Interviewer: The target is a GST N-terminal domain-containing protein from an Agaricales fungus, possibly just one domain of it: MSTQPIIFYDIPSTAPGCAWSPNTWKIRYAFNLKGLPYKTTWIEYPDIADLCKSIGAEPTMIRKDGSPYYSLPVIKDPNTGAVVSDSARIADYLDATYPNLPKLMPAGTETLQRGFRVAAESATDPLTPYVIPAVAHILHPRSKEYFVRTREERFGKKLEDVVPTGEAHDVAWKALEAGYAKINGWTTPGSPFVMGDTVSYADLVIAAELQWCLKAFGANSDSWKGMMAWHEGRWARLISDLQRYEGPNEDVHA

The starting nanobody is: EVQLQASGGGLVQAGGSLRLSCAASGSDDYNLPMAWYRQSPGKERELVAKSLYLGSIYADSVKGRFTISNDAAKNTVDLQMNSLKPEDTAVYYCNAGVRVTTAAGVRLRNVWGQGTQVTVSS

Modelled complex:
């Protein structure tokens, strides 16, 4: 019995492999780790809300003015008829619906995995002023306009003014390194994964953020190379160990 | 079952070069994560170099002298050792990461080769 490919809605870019977003990368890794067939449908930022409404995807947040906020990832599973929004809810759905495939969240660890995600994302908050402006350079024109406008509203200033420079850079970059050192310190020395030898959603959370940095900064950038050298290559090892789960190249045939 | 066969060791004068090779067999998987370790008498086994798809990791003592490279089509990893020193004398071990996939999850297991002796005379 063959499984119909799950429709995976993701945001495109000009970066190698097209996929760049940390929120959708968590689910891209999840599909590939479980061996679930999927097909990516690429949606530009301005089209996300209309897509979500058209397929019955729930909003992921309610704005202060009461209006719904729609985001990716979203999946549509033709095998069950489900439409699921929100990366954490999608991960839960995949484990529950396909119990014979490798689990993302080992039994009894589900709450800890969700707690770990919050802690890890908090530890790497100093990434925001570096990576958000870098993303603008890899988006297609329609999504770039949308992204720059909405993120400048959130920051209250131009994206080029967000990037730390001079002494501010020295402080902020050290804070980012310290955030990754904190995550590294949570794990047993020498273990490849958060749970030791077993891959789990926690590792996909970290790896998705590293994919974000790789795509936004570029493989040849000093920022990426610096990150890969931190903590005796801890993060270089993680992303290499999960390379198998990156899936097929989506926008180049090389 | 995955097995690793290491070769290319031997005796060489200080300043010389050697090339170690490791071949993995018994795997349907390609692009296995592979590394070279070494162990000198009375010391613990230490990482020498690890091949990564976005670069490589080297021990500080070998940076600039050793180069790791891999051939995904042949499932081999090589270690080119230049400017050898007597301190590089050790048994060199190839290592590969093998994934064990079940419904419970994915686990990473290390597989080790037999080792090949490298001796650098002064």
């Amino acid at each position: 019995m063959s499984t119909q490919p799950i429709i995976f809605y993701d945001i495109p870019s000009t970066a190698p492999g097209c996929a760049w977003s940390p929120n959708t990368w968590k689910i891209r890794y999840a599909f590939n780790l479980k061996g679930l067939p999927y097909k990516t449908t690429w949606i530009e930022y301005p089209d996300i809300a209309d897509l979500c409404k058209s397929i019955g995807a729930e909003p992921t947040m309610i704005r202060k003015d009461g209006s719904p906020y729609y985001s990716l990832p979203v999946i549509k599973d033709p095998n069950t008829g489900a439409v699921v929004s929100d990366s954490a809810r999608i991960a839960d759905y995949l484990d529950a619906t396909y119990p014979n495939l490798p689990k993302l969240m080992p039994a009894g660890t589900e709450t800890l995995q969700r707690g770990f995600r919050v802690a890890a994302e908090s530890a790497t908050d100093p990434l925001t002023p570096y990576v958000i402006p870098a993303v603008a350079h890899i988006l297609h024109p329609r999504s770039k306009e949308y992204f720059v406008r909405t993120r400048e509203e959130r920051f209250g200033k131009k994206l080029e003014d967000v990037v730390p420079t001079g002494e501010a850079h020295d402080v902020a970059w050290k804070a980012l390194e310290a955030g990754y050192a904190k995550i590294n310190g949570w794990t047993t020395p020498g273990s490849p994964f958060v749970m030791g030898d077993t891959v789990s959603y926690a590792d996909l959370v970290i790896a998705a953020e590293l994919q974000w940095c790789l795509k936004a900064f570029g493989a040849n950038s000093d920022s990426w190379k610096g990150m890969m050298a931190w903590h005796e290559g801890r993060w270089a090892r993680l992303i290499s160990d999960l390379q198998r789960y990156e899936g097929p190249n989506e926008d180049v045939h090389a | 079952e995955v097995q690793l066969q290491a070769s290319g060791g031997g005796l060489v004068q200080a300043g010389g070069s050697l090339r170690l090779s490791c071949a993995a067999s018994g795997s349907d998987d390609y692009n296995l994560p592979m590394a070279w370790y070494r162990q000198s008498p009375g010391k613990e086994r230490e990482l020498v170099a690890k091949s990564l798809y976005l670069g490589s990791i080297y021990a500080d003592s070998v940076k600039g002298r050793f180069t790791i490279s891999n051939d995904a089509a042949k499932n081999t990893v090589d270690l080119q050792m230049n400017s050898l020193k007597p301190e590089d004398t050790a048994v060199y071990y190839c290592n590969a990461g093998v994934r064990v996939t079940t419904a419970a999850g994915v686990r990473l297991r290390n597989v080790w080769g037999q080792g090949t002796q490298v001796t650098v005379s002064s």

How does it sit?

Designer: All the structures and outcomes here are computed, not measured. Numbering is sequential along each chain. The binder's CDR3 lies across target loops, with backbone hydrogen bonds from A103, V106 and L108 to target K103, V199 and D197, respectively. In CDR2, L52, Y53 and I57 rest on and around the target helix bearing R237 and S240. In CDR1, D29 forms a salt bridge with target R244.

Interviewer: Each round is compared with the best design so far, the reference. What's the predicted outcome of P33K with L108Y?

Designer: A large reduction. Binder P33, in CDR1, only grazes target D241, while L108 packs against target P192 and F193. The variant has no reliable pose, and neither mutation can be singled out.

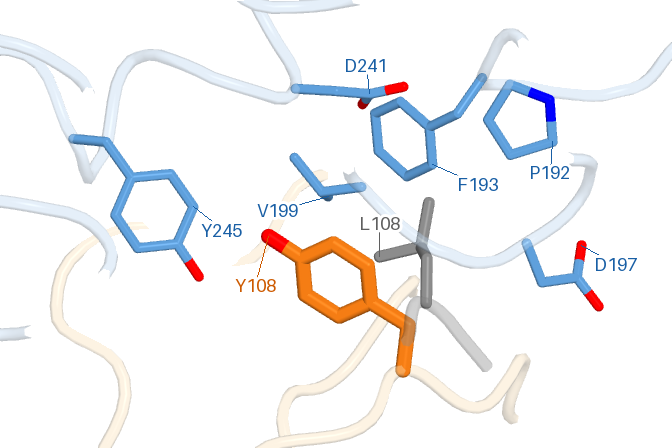
L108Y overlaid on the earlier pose near target P192, F193 and D197, with the old side chain gray, the new one orange and target residues blue. These views use one predicted model apiece and draw its polar contacts as dashes; the description keeps to bonds found in a majority of the models.

Interviewer: Is A103L expected to keep, gain or lose binding?

Designer: To lose it, by a wide margin. Binder A103 sits against target N100 beside its backbone bond to target K103. With leucine the placement becomes uncertain, perhaps because a longer, branched side chain doesn't fit.

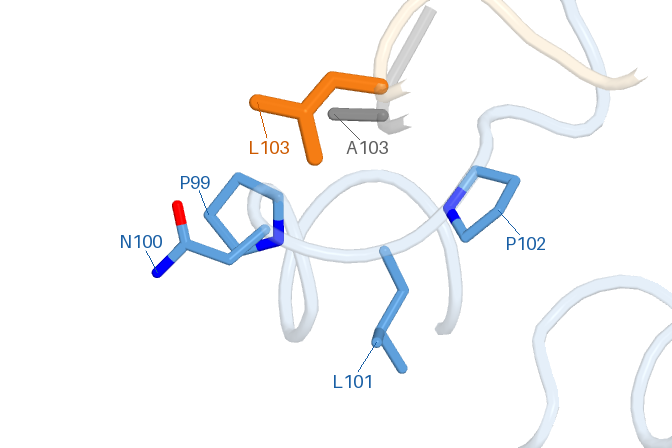
A103L beside target P99, N100, L101 and P102.

Interviewer: What are N31S and Y53L together likely to do?

Designer: Likely diminish binding sharply. Binder N31, in CDR1, brushes target Q243; Y53 packs against target S240, Q243 and E246 and hydrogen-bonds to E246. Leucine lacks that ring and hydroxyl, but with two mutations and no dependable pose, the cause stays open.

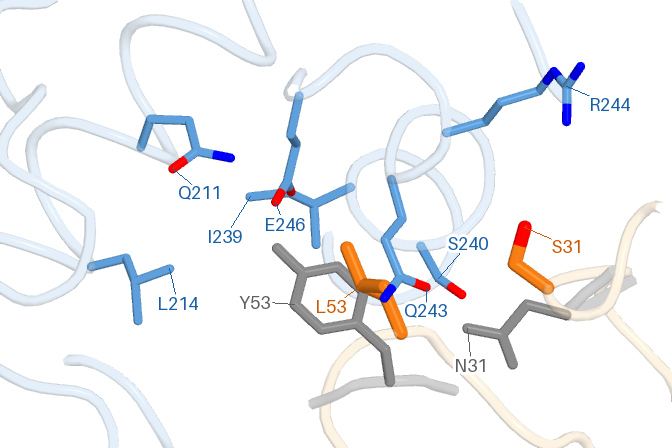
Y53L and N31S overlaid on the earlier pose near target S240, Q243, R244 and E246.

Interviewer: Does R99F, in CDR3, make the binder stick better?

Designer: Yes, predicted binding improves, and this becomes the reference. The arginine hydrogen-bonds to the backbone of target D241 and lies against target R244 and Y245. Phenylalanine gives up that bond but packs against all three, plus target F193. A nonpolar ring seems to suit those aromatic neighbours, and it removes a positive charge beside R244. Binder L54 loses its packing on target W224.

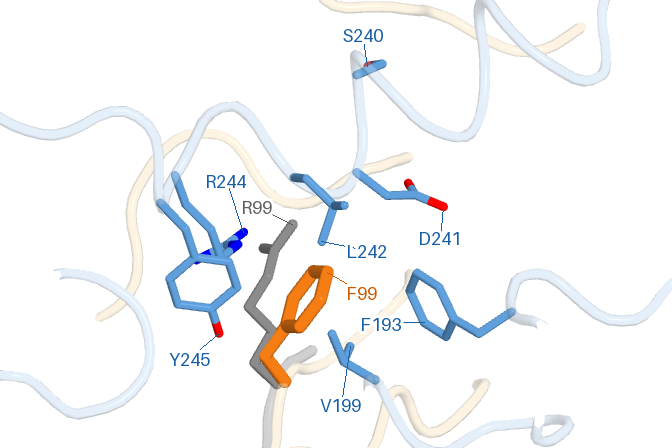
R99F among target F193, D241, R244 and Y245.

Interviewer: True or false: I57R with A104V changes binding very little.

Designer: False; predicted binding deteriorates. Binder I57 packs against target G233 and R237. Arginine instead bonds to the backbone of target E232, bringing its charge near R237, which may repel it. Binder 104 goes from grazing target K103 to packing against target P106, and F99 reaches target V199. But binder T101 and A103 lose their hold on the target's N100–K103 loop, so either mutation could be responsible.

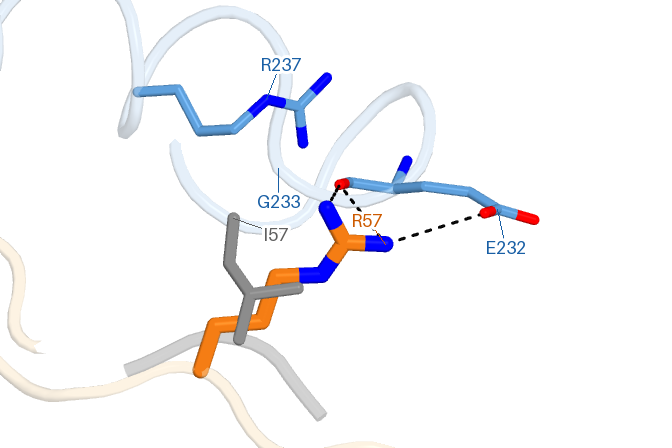
I57R near target E232, G233 and R237.

Interviewer: What's the computed outcome of N31Y?

Designer: A large reduction. Binder N31 only skims target Q243 and R244, whereas tyrosine packs against R244 and bonds to it through its backbone. Elsewhere, binder K50, Y53 and L54 gain contacts with target D241, E246 and W224, respectively. These gains don't explain the loss.

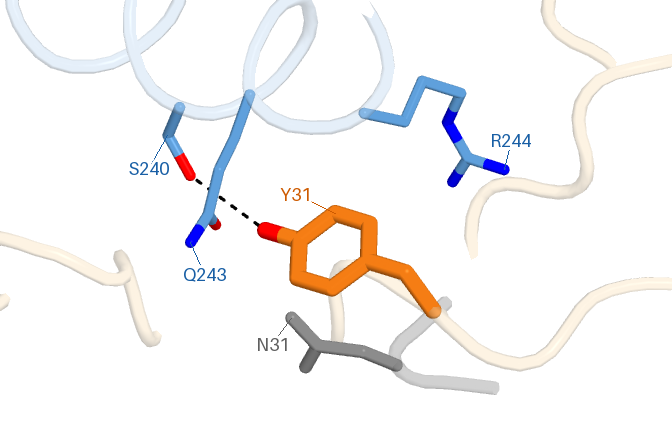
N31Y beside target S240, Q243 and R244.

Interviewer: Should L52T keep, gain or lose binding?

Designer: It's expected to lose binding. Binder L52 spans target A236, R237 and S240. Threonine reaches only S240, and binder Y53 loses a backbone hydrogen bond to that serine. Leucine's longer nonpolar side chain probably covers the helix better.

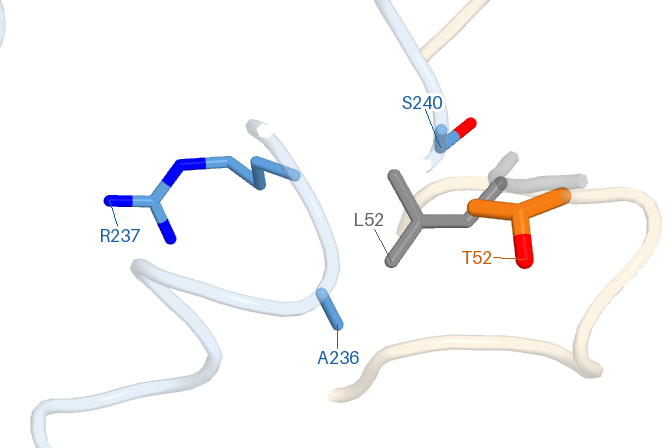
L52T against target A236, R237 and S240.

Interviewer: What's Y53R with F99H likely to do?

Designer: Likely diminish binding greatly. Binder 53 trades its contacts with target S240 for a salt bridge to target E246. Histidine 99 hydrogen-bonds to target Y245 and the D241 backbone but leaves F193. Binder K50 pairs with target D241, while L52 slips off target R237. The new polar bonds apparently can't replace the lost packing.

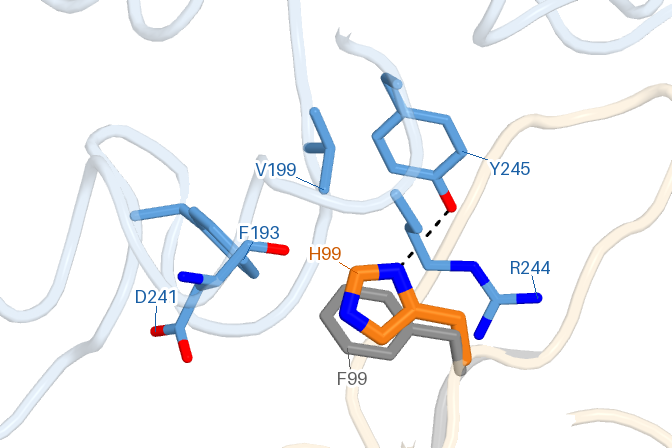
F99H among target F193, D241, R244 and Y245.

Interviewer: Does L54I, in CDR2, make it stick better?

Designer: No, predicted binding stays roughly where it is. Binder L54 hardly reaches target W224, while isoleucine nestles against target M228, A236 and I239. Extra nonpolar contact here seems to buy little.

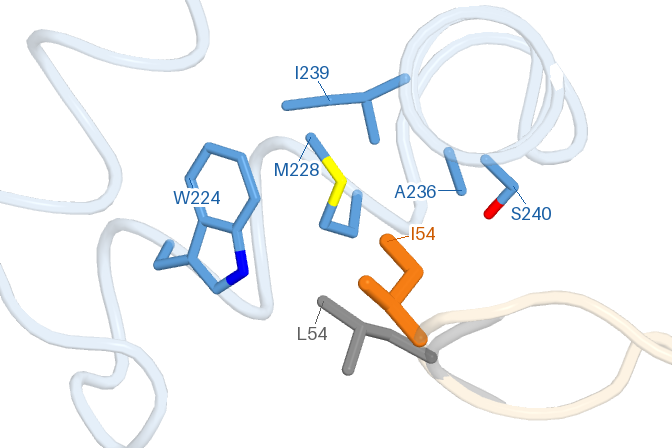
L54I near target W224, M228, A236 and I239.

Interviewer: True or false: D29F with F99E changes binding very little.

Designer: False; modelled binding deteriorates badly, and no trustworthy pose emerges. Binder 29 can no longer form its salt bridge with target R244, and the ring at 99 becomes an acid that would sit near target D241. Either could hurt.

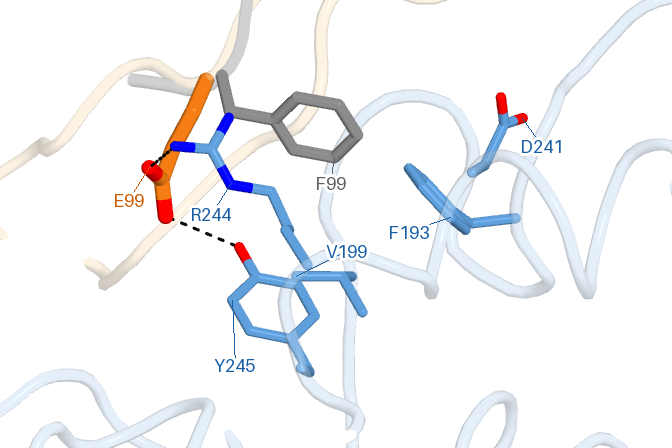
F99E with target F193, D241, R244 and Y245.

Interviewer: What's the predicted outcome of T101S with L108R, both in CDR3?

Designer: An improvement, and both carry forward. Arginine 108 retains leucine's packing against target P192 and F193 and its backbone bond to target D197, and adds a salt bridge to target D241. Binder 101 merely loosens its contact with target P102. The salt bridge is a plausible explanation, though neither mutation is tested alone.

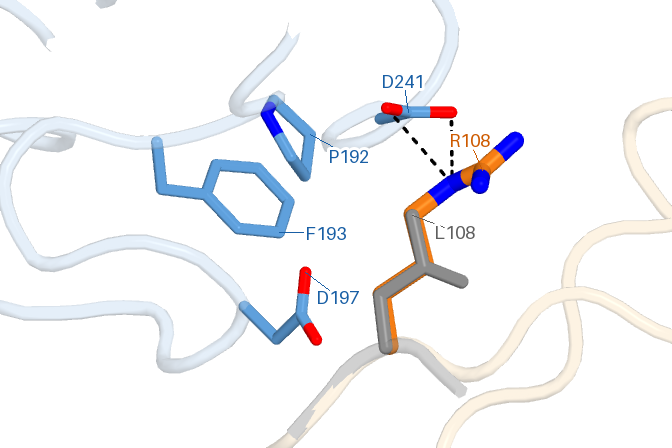
L108R with target P192, F193, D197 and D241.

Interviewer: Is F99V with A104L expected to keep, gain or lose binding?

Designer: To lose it heavily, with no convincing pose. Valine is probably too short to match the reach of binder F99 across target F193, R244 and Y245. But leucine also adds bulk where binder A104 grazes target K103, so the cause is unresolved.

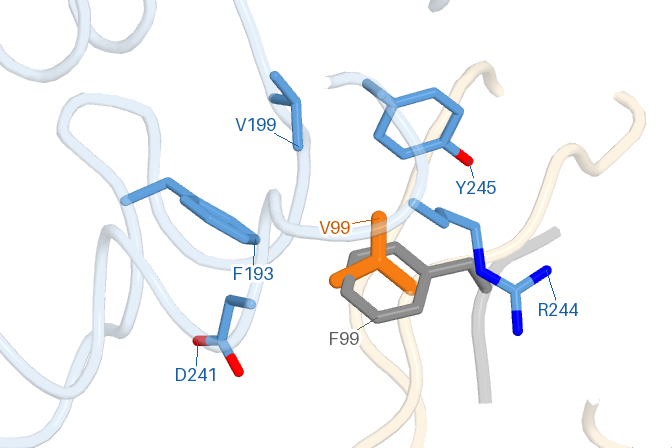
F99V with target F193, R244 and Y245.

Interviewer: What's P33R likely to do?

Designer: Likely next to nothing. Binder P33 skims target D241 and R244, and arginine just skims target S240 and Q243 instead. Binder R108 loses some packing against D241. Position 33 looks peripheral, and the reference stands.

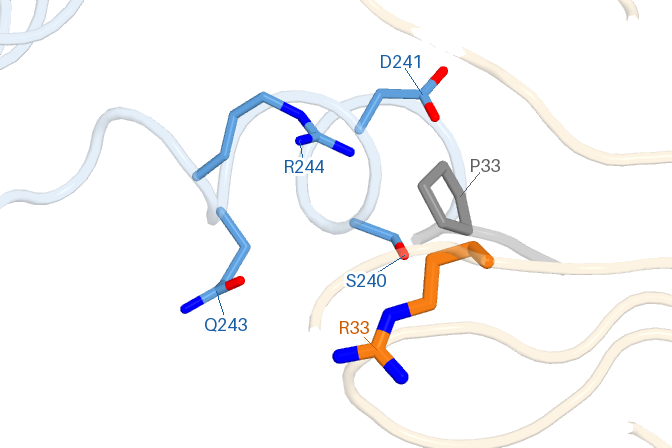
P33R near target S240, D241, Q243 and R244.

Interviewer: Does L54Q make it stick better?

Designer: Yes, computed binding improves, making this the reference. Going into this round, binder L54 packs against target L214 and W224, whereas glutamine makes no lasting target contact. The contacts don't account for the gain, though together with L54I it suggests nonpolar packing here is dispensable.

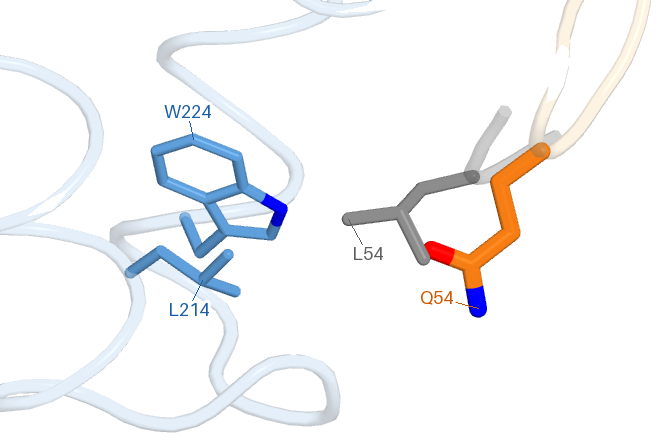
L54Q near target L214 and W224.

Interviewer: True or false: A103P changes binding very little.

Designer: True, in the prediction. Proline preserves both the packing against target N100 and the backbone bond to target K103. Given the leucine result, this position seems to need a compact side chain. Alanine stays.

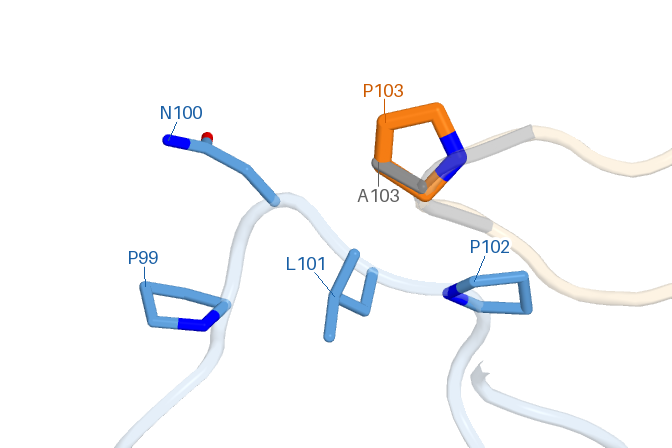
A103P beside target P99, N100, L101 and P102.

Interviewer: What's the modelled outcome of Y53R with F99W?

Designer: A large reduction. Tryptophan keeps the partners of binder F99 and adds target V199, but arginine 53 lets go of target S240, retaining only Q243. Binder N31 loses a backbone bond to target R244, and K50 and L52 move off target R237. Both pairs containing Y53R fare poorly, which casts suspicion on it without clearing tryptophan.

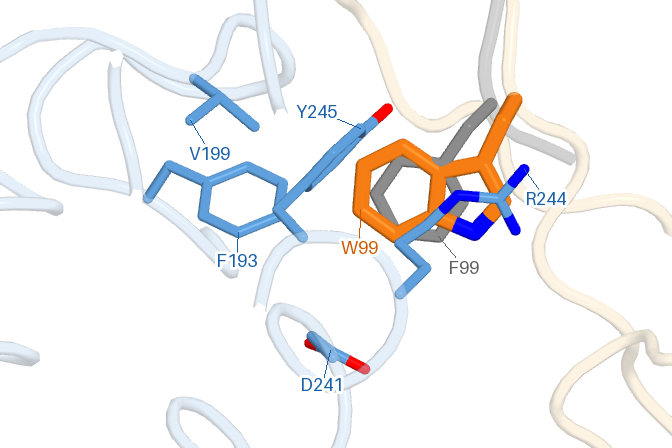
F99W among target F193, V199, D241, R244 and Y245.

Interviewer: Should P33R with T102S keep, gain or lose binding?

Designer: It's likely to keep it. Arginine 33 only brushes target S240, and serine 102, in CDR3, skims target L101 and P102 just as threonine does. Binder K50 moves away from the like charge of target R237, to no evident benefit. Neither mutation is retained.

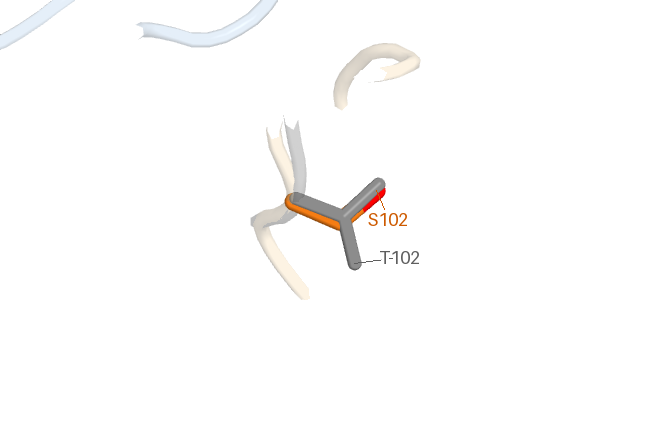
T102S, with no target residue close enough to be drawn.

Interviewer: Which design comes out best overall?

Designer: The one carrying L54Q, R99F, T101S and L108R, predicted to bind far better than the start, with a confidently modelled interface: EVQLQASGGGLVQAGGSLRLSCAASGSDDYNLPMAWYRQSPGKERELVAKSLYQGSIYADSVKGRFTISNDAAKNTVDLQMNSLKPEDTAVYYCNAGVFVSTAAGVRRRNVWGQGTQVTVSS

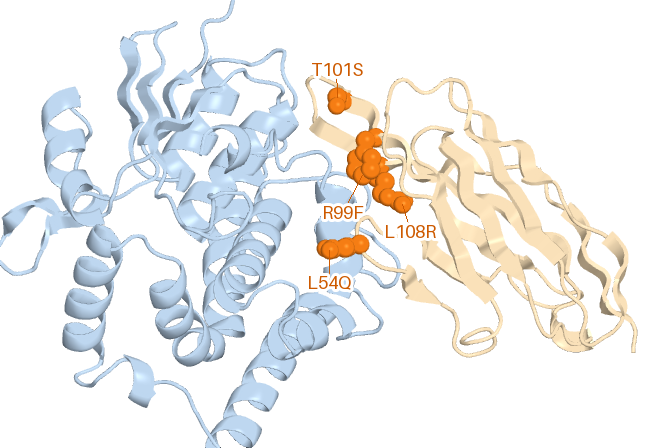
The final complex, with the target pale blue, the binder pale orange and side chains that differ from the start as orange spheres.

Interviewer: So what does this target want from a binder?

Designer: The predictions favor phenylalanine at binder 99, against target F193 and Y245, and, less certainly, arginine at 108, reaching target D241. They favor keeping CDR3's backbone bonds to the target loops, with a compact residue at 103 and nonpolar V106 against target L33, P102 and V199.

Along the target helix, they favor leucine at binder 52 and tolerate polar glutamine at 54 well enough to prefer it. Binder Y53, I57 and acidic D29, opposite target R244, look worth keeping, although they only ever change in paired mutations.

They disfavor leucine at binder 103, tyrosine at 31, threonine at 52 and, tentatively, arginine at 53 or 57. Extra contacts alone are a poor guide, since several variants gain them without any rise in predicted binding.